# Computed effects of sequence edits in a minibinder against a cyanobacterial CAP domain-containing protein

The target was a CAP domain-containing protein from Cyanophyceae, and the binder was a 69-residue minibinder.

Target sequence: MRKHPNNGLPPLLFDPLITKTAQLHAEDMARRNYFNHNTPEGLSPSDRYINLGGVRGVAENISFQKSSQSRLTYSIVEVFQRGLMYSDGHRKNLLDPNYTKFGYGIAVDFSRTKIYAVQNFQ

Starting binder sequence: NDDGEVVVSDDGGPPQVFRFGKESSDDPEVRRLDRKIREFFAKFPPDEEIKSQESLIRLYTDLLNALRQ

Backbone model:
Amino acid sequence: MRKHPNNGLPPLLFDPLITKTAQLHAEDMARRNYFNHNTPEGLSPSDRYINLGGVRGVAENISFQKSSQSRLTYSIVEVFQRGLMYSDGHRKNLLDPNYTKFGYGIAVDFSRTKIYAVQNFQ
Amino acid sequence: NDDGEVVVSDDGGPPQVFRFGKESSDDPEVRRLDRKIREFFAKFPPDEEIKSQESLIRLYTDLLNALRQ
């Protein structure tokens, strides 16, 4: 009986700087055609957040999907979230009781019909 | 056929591919969360574009916090 609202996790609050961090990484992966938490230069999610003026580290979920359309629809967002829930590590980031902030970025790779999504948590 | 394939990567792990339409899980929590996501999105037209950053932010905030309850 742990589904009662009083026993639920604290809410996650949208954070603009964390979102900028997520958006820039989604765009970099799309532009340079890679899929990794670290940039090719070796910058981690926390490094990128700190470089933008953040304090302390962030956790990260990354994903991509192929789409014949290069526009953001409700079904695209649903597919991303469902895929993340089947991954233990990504699901644990979402459900971590210590996180209270999140950010979200999406970028489209027009040349490869891919859509990238990045979530960061603190 | 469906574009129900997502590739994900967590910290330190290899990329994982998930195909939707016939996926299942033995974990009751995964099944519950998957159902909550499907029910959350049932009220939106699936092919409708999310046309503003503000709408995306609100959608994600509501979605993620629904999943954490």

The complexes were modelled by computer and the binding effects were predicted from those models; nothing here was measured, and whether any of these designs binds is unknown.

In the starting model, the binder's first strand (V6 to S9) ran beside the target strand holding I62 and F64. Its first helix lay over target helical residues, including Y74, V77, R82, Y86 and R91. The loop from F44 to I50 followed target L72 to S75. The second helix covered target L94, F102 and Y104 and reached the target loop at L9 to L12. The site is therefore largely nonpolar and aromatic, with charged arginines at R71, R82 and R91.

Each candidate below carried its edits on the parent, the best design so far. The first parent was the starting design.

## 1. S25A/I57L

The candidate combined S25A in a loop with I57L in the second helix. Its predicted effect was neutral, and the parent was kept. S25 had only grazed target Y86, and A25 rested against it more fully. I57 had met target F14; L57 kept that contact and added T19 and Y104. Exchanging one nonpolar side chain for another of equal size probably changed little, despite the wider contact.

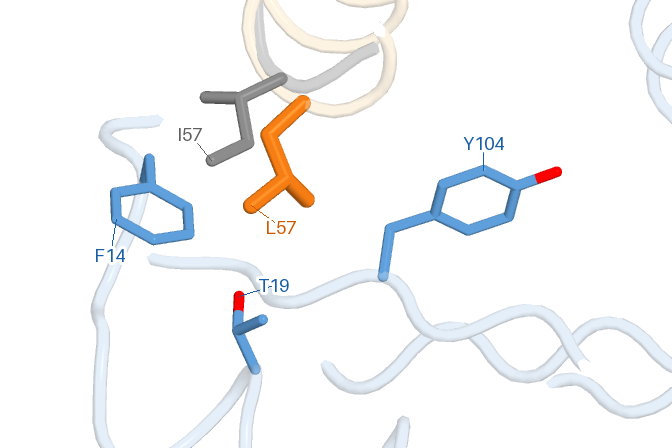
I57L in the binder near target F14, T19 and Y104, with the old side chain gray, the new one orange and the target blue. Here and below, any dashes link polar atoms that lie close in one sampled model; the text goes by what most predictions agree on, which may be fewer bonds.

## 2. V7N/R68K

V7N in the first strand was paired with R68K near the end of the second helix. No real change in binding was predicted, so neither edit was carried forward. N7 kept its backbone pairing with target F64 but lost contact with target F35. R68 had used its side chain to hydrogen-bond to the backbone of target P10, L94, D96 and Y99; K68 kept only the bond to D96. Lysine retains the positive charge, which may partly explain the tolerance.

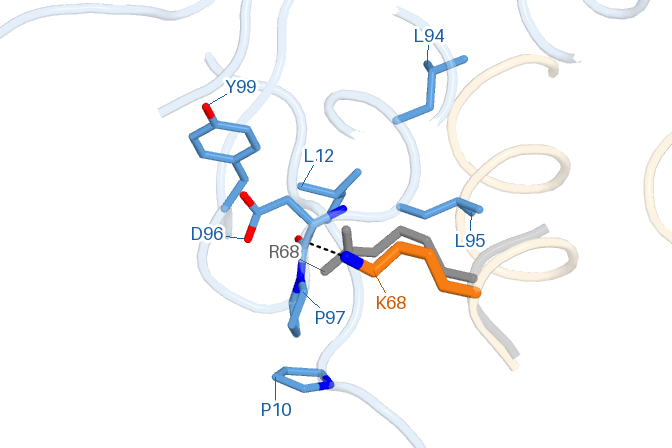
R68K in the binder, with target residues including P10, L94, D96 and Y99.

## 3. L33D/N65E

This candidate placed acids in both helices, L33D in the first and N65E in the second. It was computed to be neither favorable nor unfavorable, and the parent stood. L33 had lain against target M85 and R91; D33 kept M85 and formed a salt bridge with R91. N65 had touched target P11 and bonded to the backbone of L12, whereas E65 had no steady contact. The new charge pair may have offset losses elsewhere.

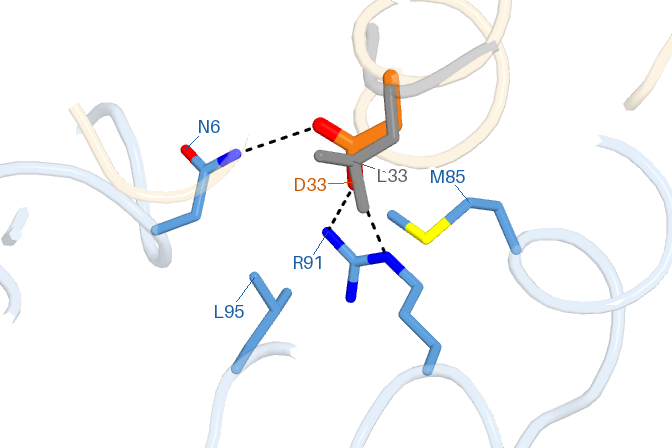
L33D in the binder, with target N6, M85, R91 and L95.

## 4. V30L/L64M/N65L

V30L changed the first helix, while L64M and N65L changed the second. Predicted binding was essentially level with the parent, which was retained. L30 kept target R91 but lost Y86. M64 stayed on target L94, exchanging F102 for L12. L65 lost the contacts N65 had made with target P11 and L12. All three new side chains were nonpolar, and the substitutions at 30 and 64 probably suited their surroundings about as well as the originals.

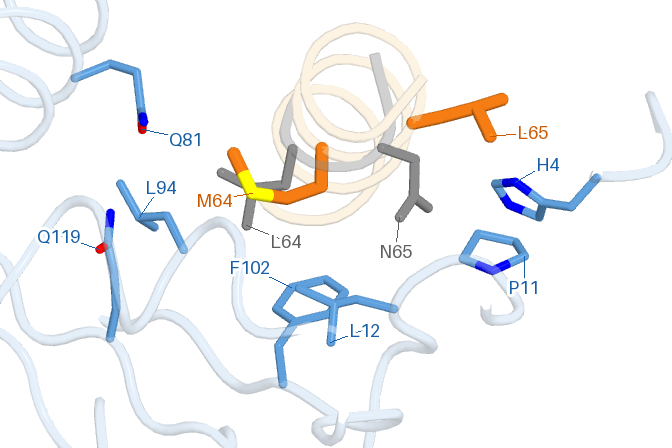
L64M and N65L in the binder, near target residues including P11, L12, L94 and F102.

## 5. V7T/Y60M

V7T in the first strand was joined by Y60M in the second helix. The pair was predicted to improve binding, and both edits entered the new parent. T7 reproduced V7's contacts with target F35 and F64, including the backbone pairing. Y60 had touched target Q81, F102, Y104 and Q119; M60 kept only the two aromatics. Elsewhere, binder E49 gained a salt bridge with target R71. Methionine's nonpolar side chain plausibly suits F102 and Y104, but the contacts do not show which edit brought the gain.

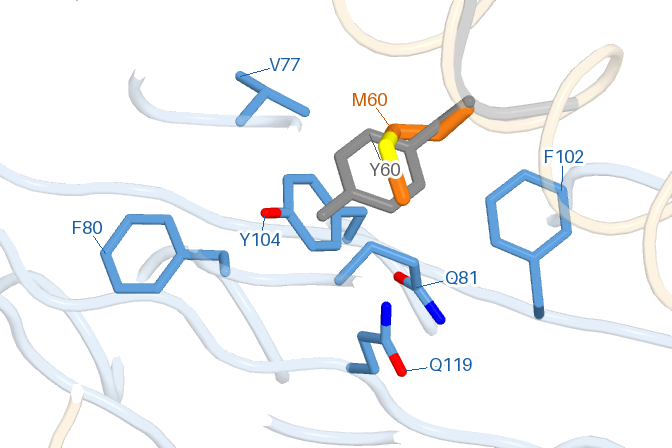
Y60M in the binder, with target residues including Q81, F102, Y104 and Q119.

## 6. M60L/T61I/L64Y

Three edits fell close together in the second helix: M60L, T61I and L64Y. The predicted effect was flat, and the parent was unchanged. L60 held the same target residues as M60, F102 and Y104. I61 kept F102 and added F14. Y64 kept L94 and F102, lost L12, and gained a hydrogen bond to target Q81. Leucine and methionine are both nonpolar and similar in size, which fits the lack of change at position 60.

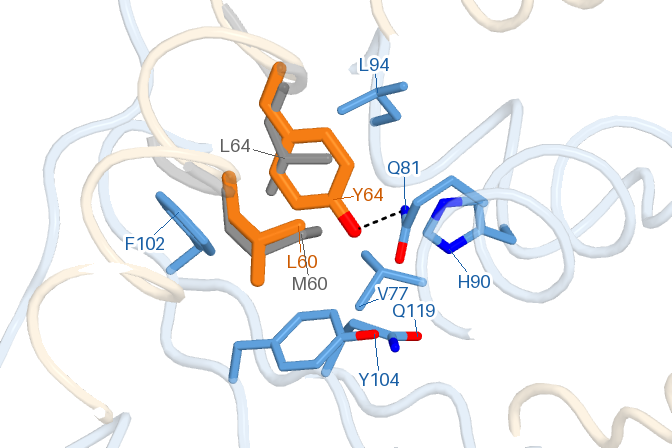
M60L and L64Y in the binder, with target residues including Q81, L94, F102 and Y104.

## 7. E29D/F44Q/Q69L

The edits were E29D in the first helix, F44Q in a loop and Q69L at the chain's end. Together they were expected to hurt binding, and none was kept. D29 lost E29's slight contact with target R91 and L95, Q44 still lay against target Y74, and L69 lost a marginal touch on target N7. Unedited binder D27 also lost its salt bridge with R91. Weaker charge pairing at R91 may have contributed.

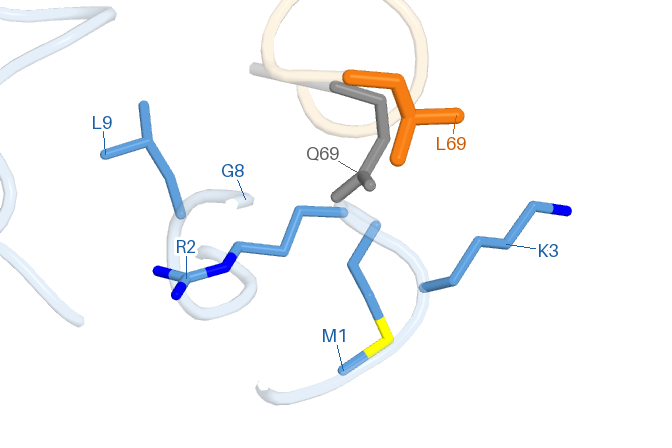
Q69L at the end of the binder, with nearby target residues including G8 and L9.

## 8. V8S/L33N/M60G

Here V8S altered the first strand, L33N the first helix and M60G the second. A loss was predicted, and the parent remained in place. S8 kept target S63 and H90 but lost L84. N33 kept M85 but lost R91. G60 gave up target F102 and only brushed Y104. Each edit removed nonpolar side-chain surface, a likely common cause, although their separate shares are unknown.

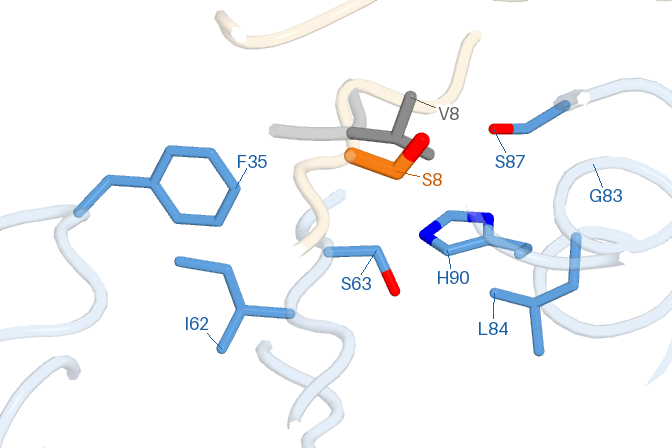
V8S in the binder's first strand, with target residues including S63, L84 and H90.

## 9. S24R/F44Y/L59Y

S24R and F44Y changed loops, and L59Y changed the second helix. The predicted effect was negative, so the parent went forward unaltered. R24, like S24, only skimmed target Y86. Y44 lost the contact F44 had made with target Y74, while Y59 kept Y74 and added V77. Unedited F41 lost both Y74 and V77. The larger tyrosine at 59 may have crowded this patch, though the combination leaves that unproven.

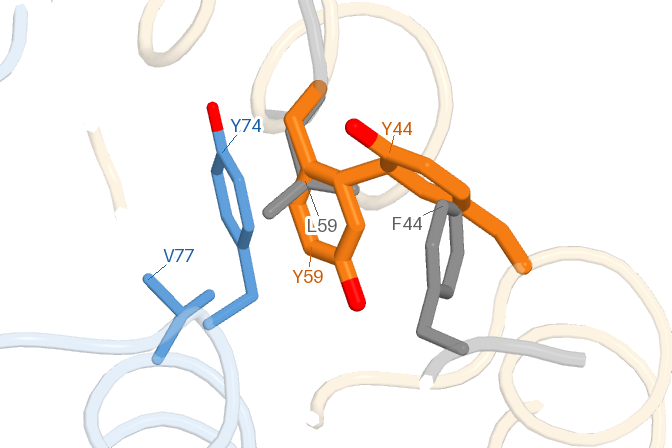
F44Y and L59Y in the binder, with target Y74 and V77.

## 10. E23D/S24Y/F41K

E23D and S24Y sat in a loop, and F41K in the first helix. The candidate was predicted to impair binding severely, and all three edits were dropped. D23 lost target Y86, but Y24 gained it. F41 had covered target Y74, V77 and E78; K41 kept only E78, now with a salt bridge. That charge pair probably could not replace the nonpolar contact lost at Y74 and V77.

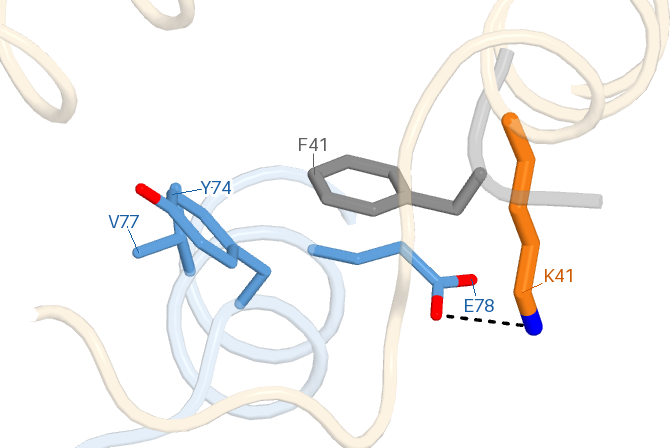
F41K in the binder's first helix, with target Y74, V77 and E78.

## 11. G12D/F18Y

G12D in a loop accompanied F18Y in the second strand. The computed effect was negligible, and the parent held. Neither G12 nor D12 touched the target. Y18 stayed against target Y86, as F18 had, and its side chain added a hydrogen bond to that residue's backbone. Tyrosine retains the aromatic ring, which may explain why the exchange was tolerated.

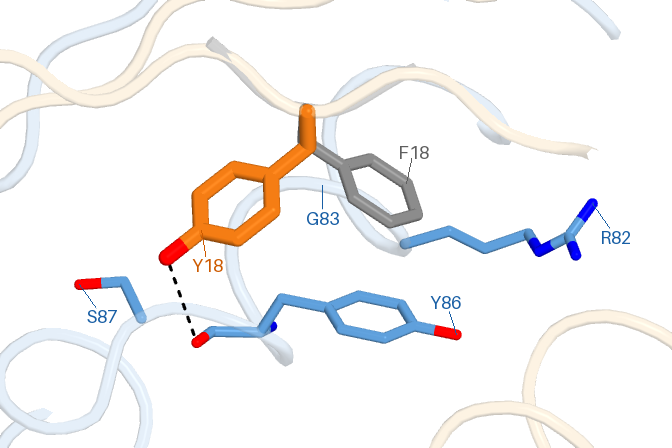
F18Y in the binder, with target R82, G83, Y86 and S87.

## 12. F18Y/F20I/P46A

F18Y returned, this time with F20I and P46A, both in loops. A predicted gain followed, and all three edits joined the parent. Y18 again touched target Y86 and bonded to its backbone. I20 kept target R82, gave up V79 and gained Y86. A46 preserved both backbone hydrogen bonds to target S75. Since F18Y had brought no gain beside G12D, F20I or P46A may have mattered more, but the contacts do not settle it.

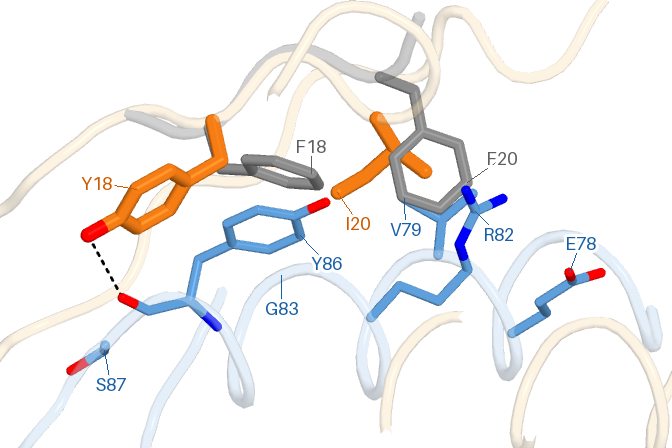
F18Y and F20I in the binder, with target residues including V79, R82 and Y86.

## 13. T7V/I57P

T7V restored the starting residue in the first strand, and I57P put a proline in the second helix. Together they were computed to be unfavorable, and the parent was kept. V7 made the same contacts with target F35 and F64 as T7. P57 kept target F14 and even added T19 and Y104. Proline fits poorly within a helix, a likely reason for the loss, although T7V may also have contributed.

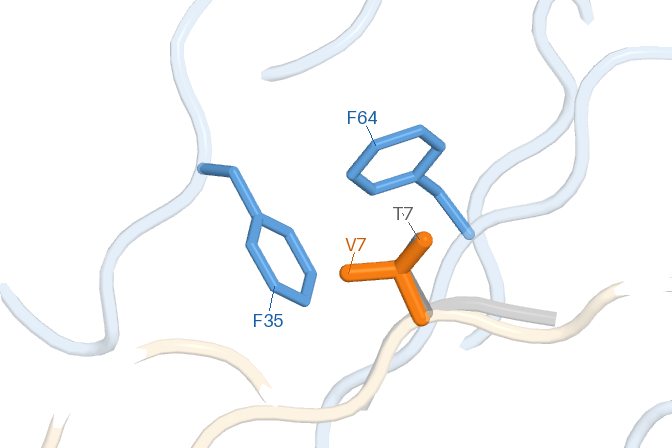
T7V in the binder's first strand, with target F35 and F64.

## 14. F44M/L63F

F44M lay in the loop before the second helix, and L63F within that helix. The pair was expected to hurt, and neither edit was adopted. M44 still touched target Y74, and F63 still touched target Q81. The larger differences lay elsewhere: binder D27 and E29 both lost salt bridges with target R91, and F41 lost Y74. Losing those charge pairs may have outweighed the contacts retained at the edited positions.

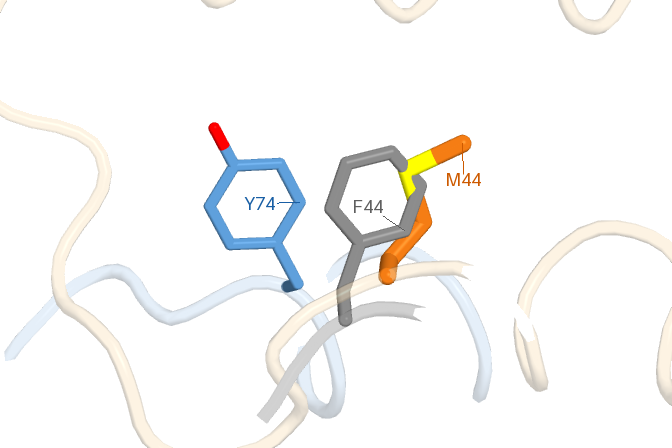
F44M in the binder loop, with target Y74.

## 15. V6W/Y18I/E29L

V6W and Y18I changed the binder's first two strands, and E29L its first helix. Binding was predicted to weaken, and the parent stayed as it was. W6 kept target Q65 and V79, lost F80, and added F64 and G83. I18 kept Y86 but lost the hydrogen bond to its backbone. L29 lost E29's salt bridge with target R91, and D27 lost its own. Uncharged leucine cannot pair with R91, a probable part of the loss.

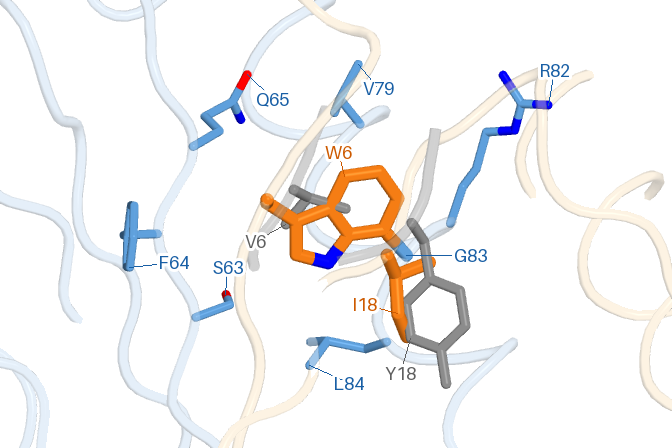
V6W and Y18I in the binder, with target residues including F64, Q65, V79 and G83.

## 16. D34Y/F44W/E48H

D34Y was in the first helix, with F44W and E48H in the following loop. A predicted loss resulted, and the parent was not replaced. Y34 touched target R82 and Y86 but had no salt bridge with R82, unlike D34. W44 stayed against target Y74, and H48 kept both its contact and its backbone pairing there. Loss of the negative charge opposite R82 is the clearest candidate cause.

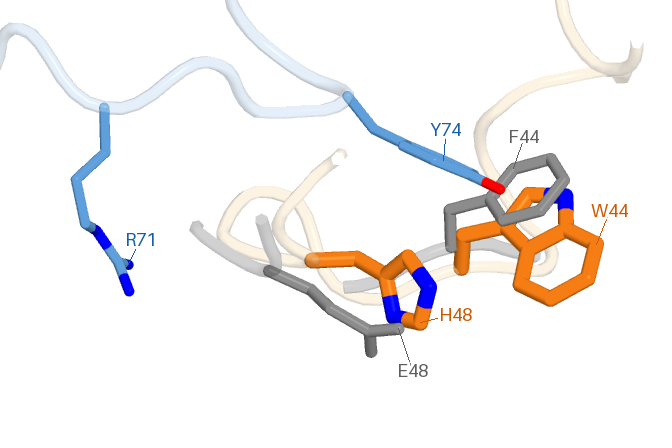
F44W and E48H in the binder loop, with target R71 and Y74.

## 17. T7S/F41V/L64N

T7S, F41V and L64N each affected a different element: the first strand, first helix and second helix. The combination was predicted to impair binding, and the parent persisted. S7 kept its backbone pairing with target F64 but lost F35. V41 kept Y74 and E78 but lost V77. N64 held L94 and gained a hydrogen bond to target Q119, yet lost L12 and F102. Reduced nonpolar coverage probably contributed.

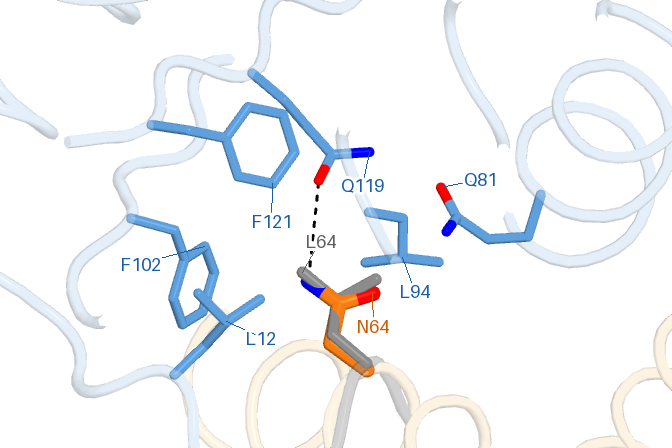
L64N in the binder's second helix, with target residues including L12, L94, F102 and Q119.

## 18. D34E/F41S

Both edits, D34E and F41S, were in the first helix. The predicted effect was negative, and the parent was retained. E34 kept the salt bridge with target R82 and gained a hydrogen bond to Y86. S41 kept E78 but lost Y74 and V77. With contacts preserved at 34, the small, polar serine at 41 is the likelier source of the loss, though neither edit was tested alone.

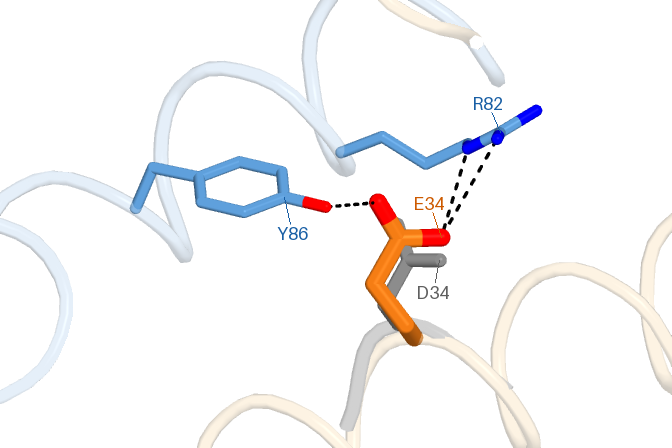
D34E in the binder's first helix, with target R82 and Y86.

## Final design

The best design was the parent established by F18Y/F20I/P46A, which also carried V7T/Y60M. Its predicted gain over the starting design was large.

Final binder sequence: NDDGEVTVSDDGGPPQVYRIGKESSDDPEVRRLDRKIREFFAKFPADEEIKSQESLIRLMTDLLNALRQ

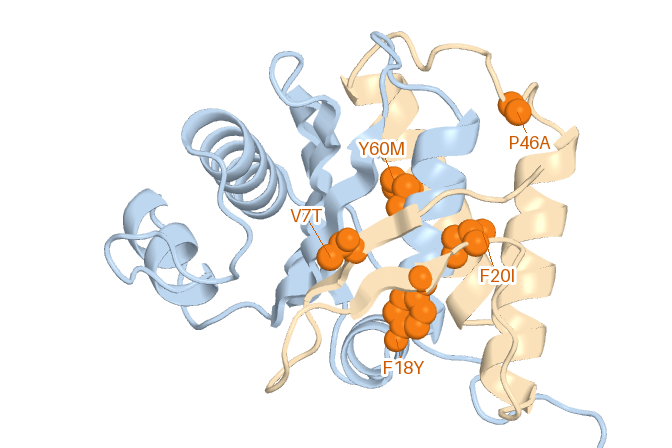
The whole final complex, with the target pale blue, the binder pale orange and the side chains that differ from the start as orange spheres.

## What this target wants from a binder

The predictions favor a large aromatic side chain at binder position 41, covering target Y74 and V77. Lysine, valine and serine each lost part of that contact in candidates predicted to be worse. F44, which also meets Y74, is best kept: glutamine, tyrosine, methionine and tryptophan all appeared in losing combinations, though never alone.

In the second helix, position 60 favors a nonpolar side chain of moderate size against target F102 and Y104. Methionine and leucine looked equivalent, whereas glycine appeared in a loss. Position 64 tolerated methionine and tyrosine, but asparagine came with a loss. Proline at 57 is best avoided.

Acidic residues suit the target's arginines: D34 faces R82, D27 and E29 face R91, and E49 faces R71. The D27 pairing vanished in several losing candidates without D27 itself being edited, so it may be a symptom rather than a cause.

Along the first strand, backbone pairing with target I62 and F64 anchors the edge. Threonine at 7 belongs to the best design, but its own benefit was never isolated. V8 is best left nonpolar, facing target L84. Y18, I20 and A46 are favored as a set, with their individual shares unresolved.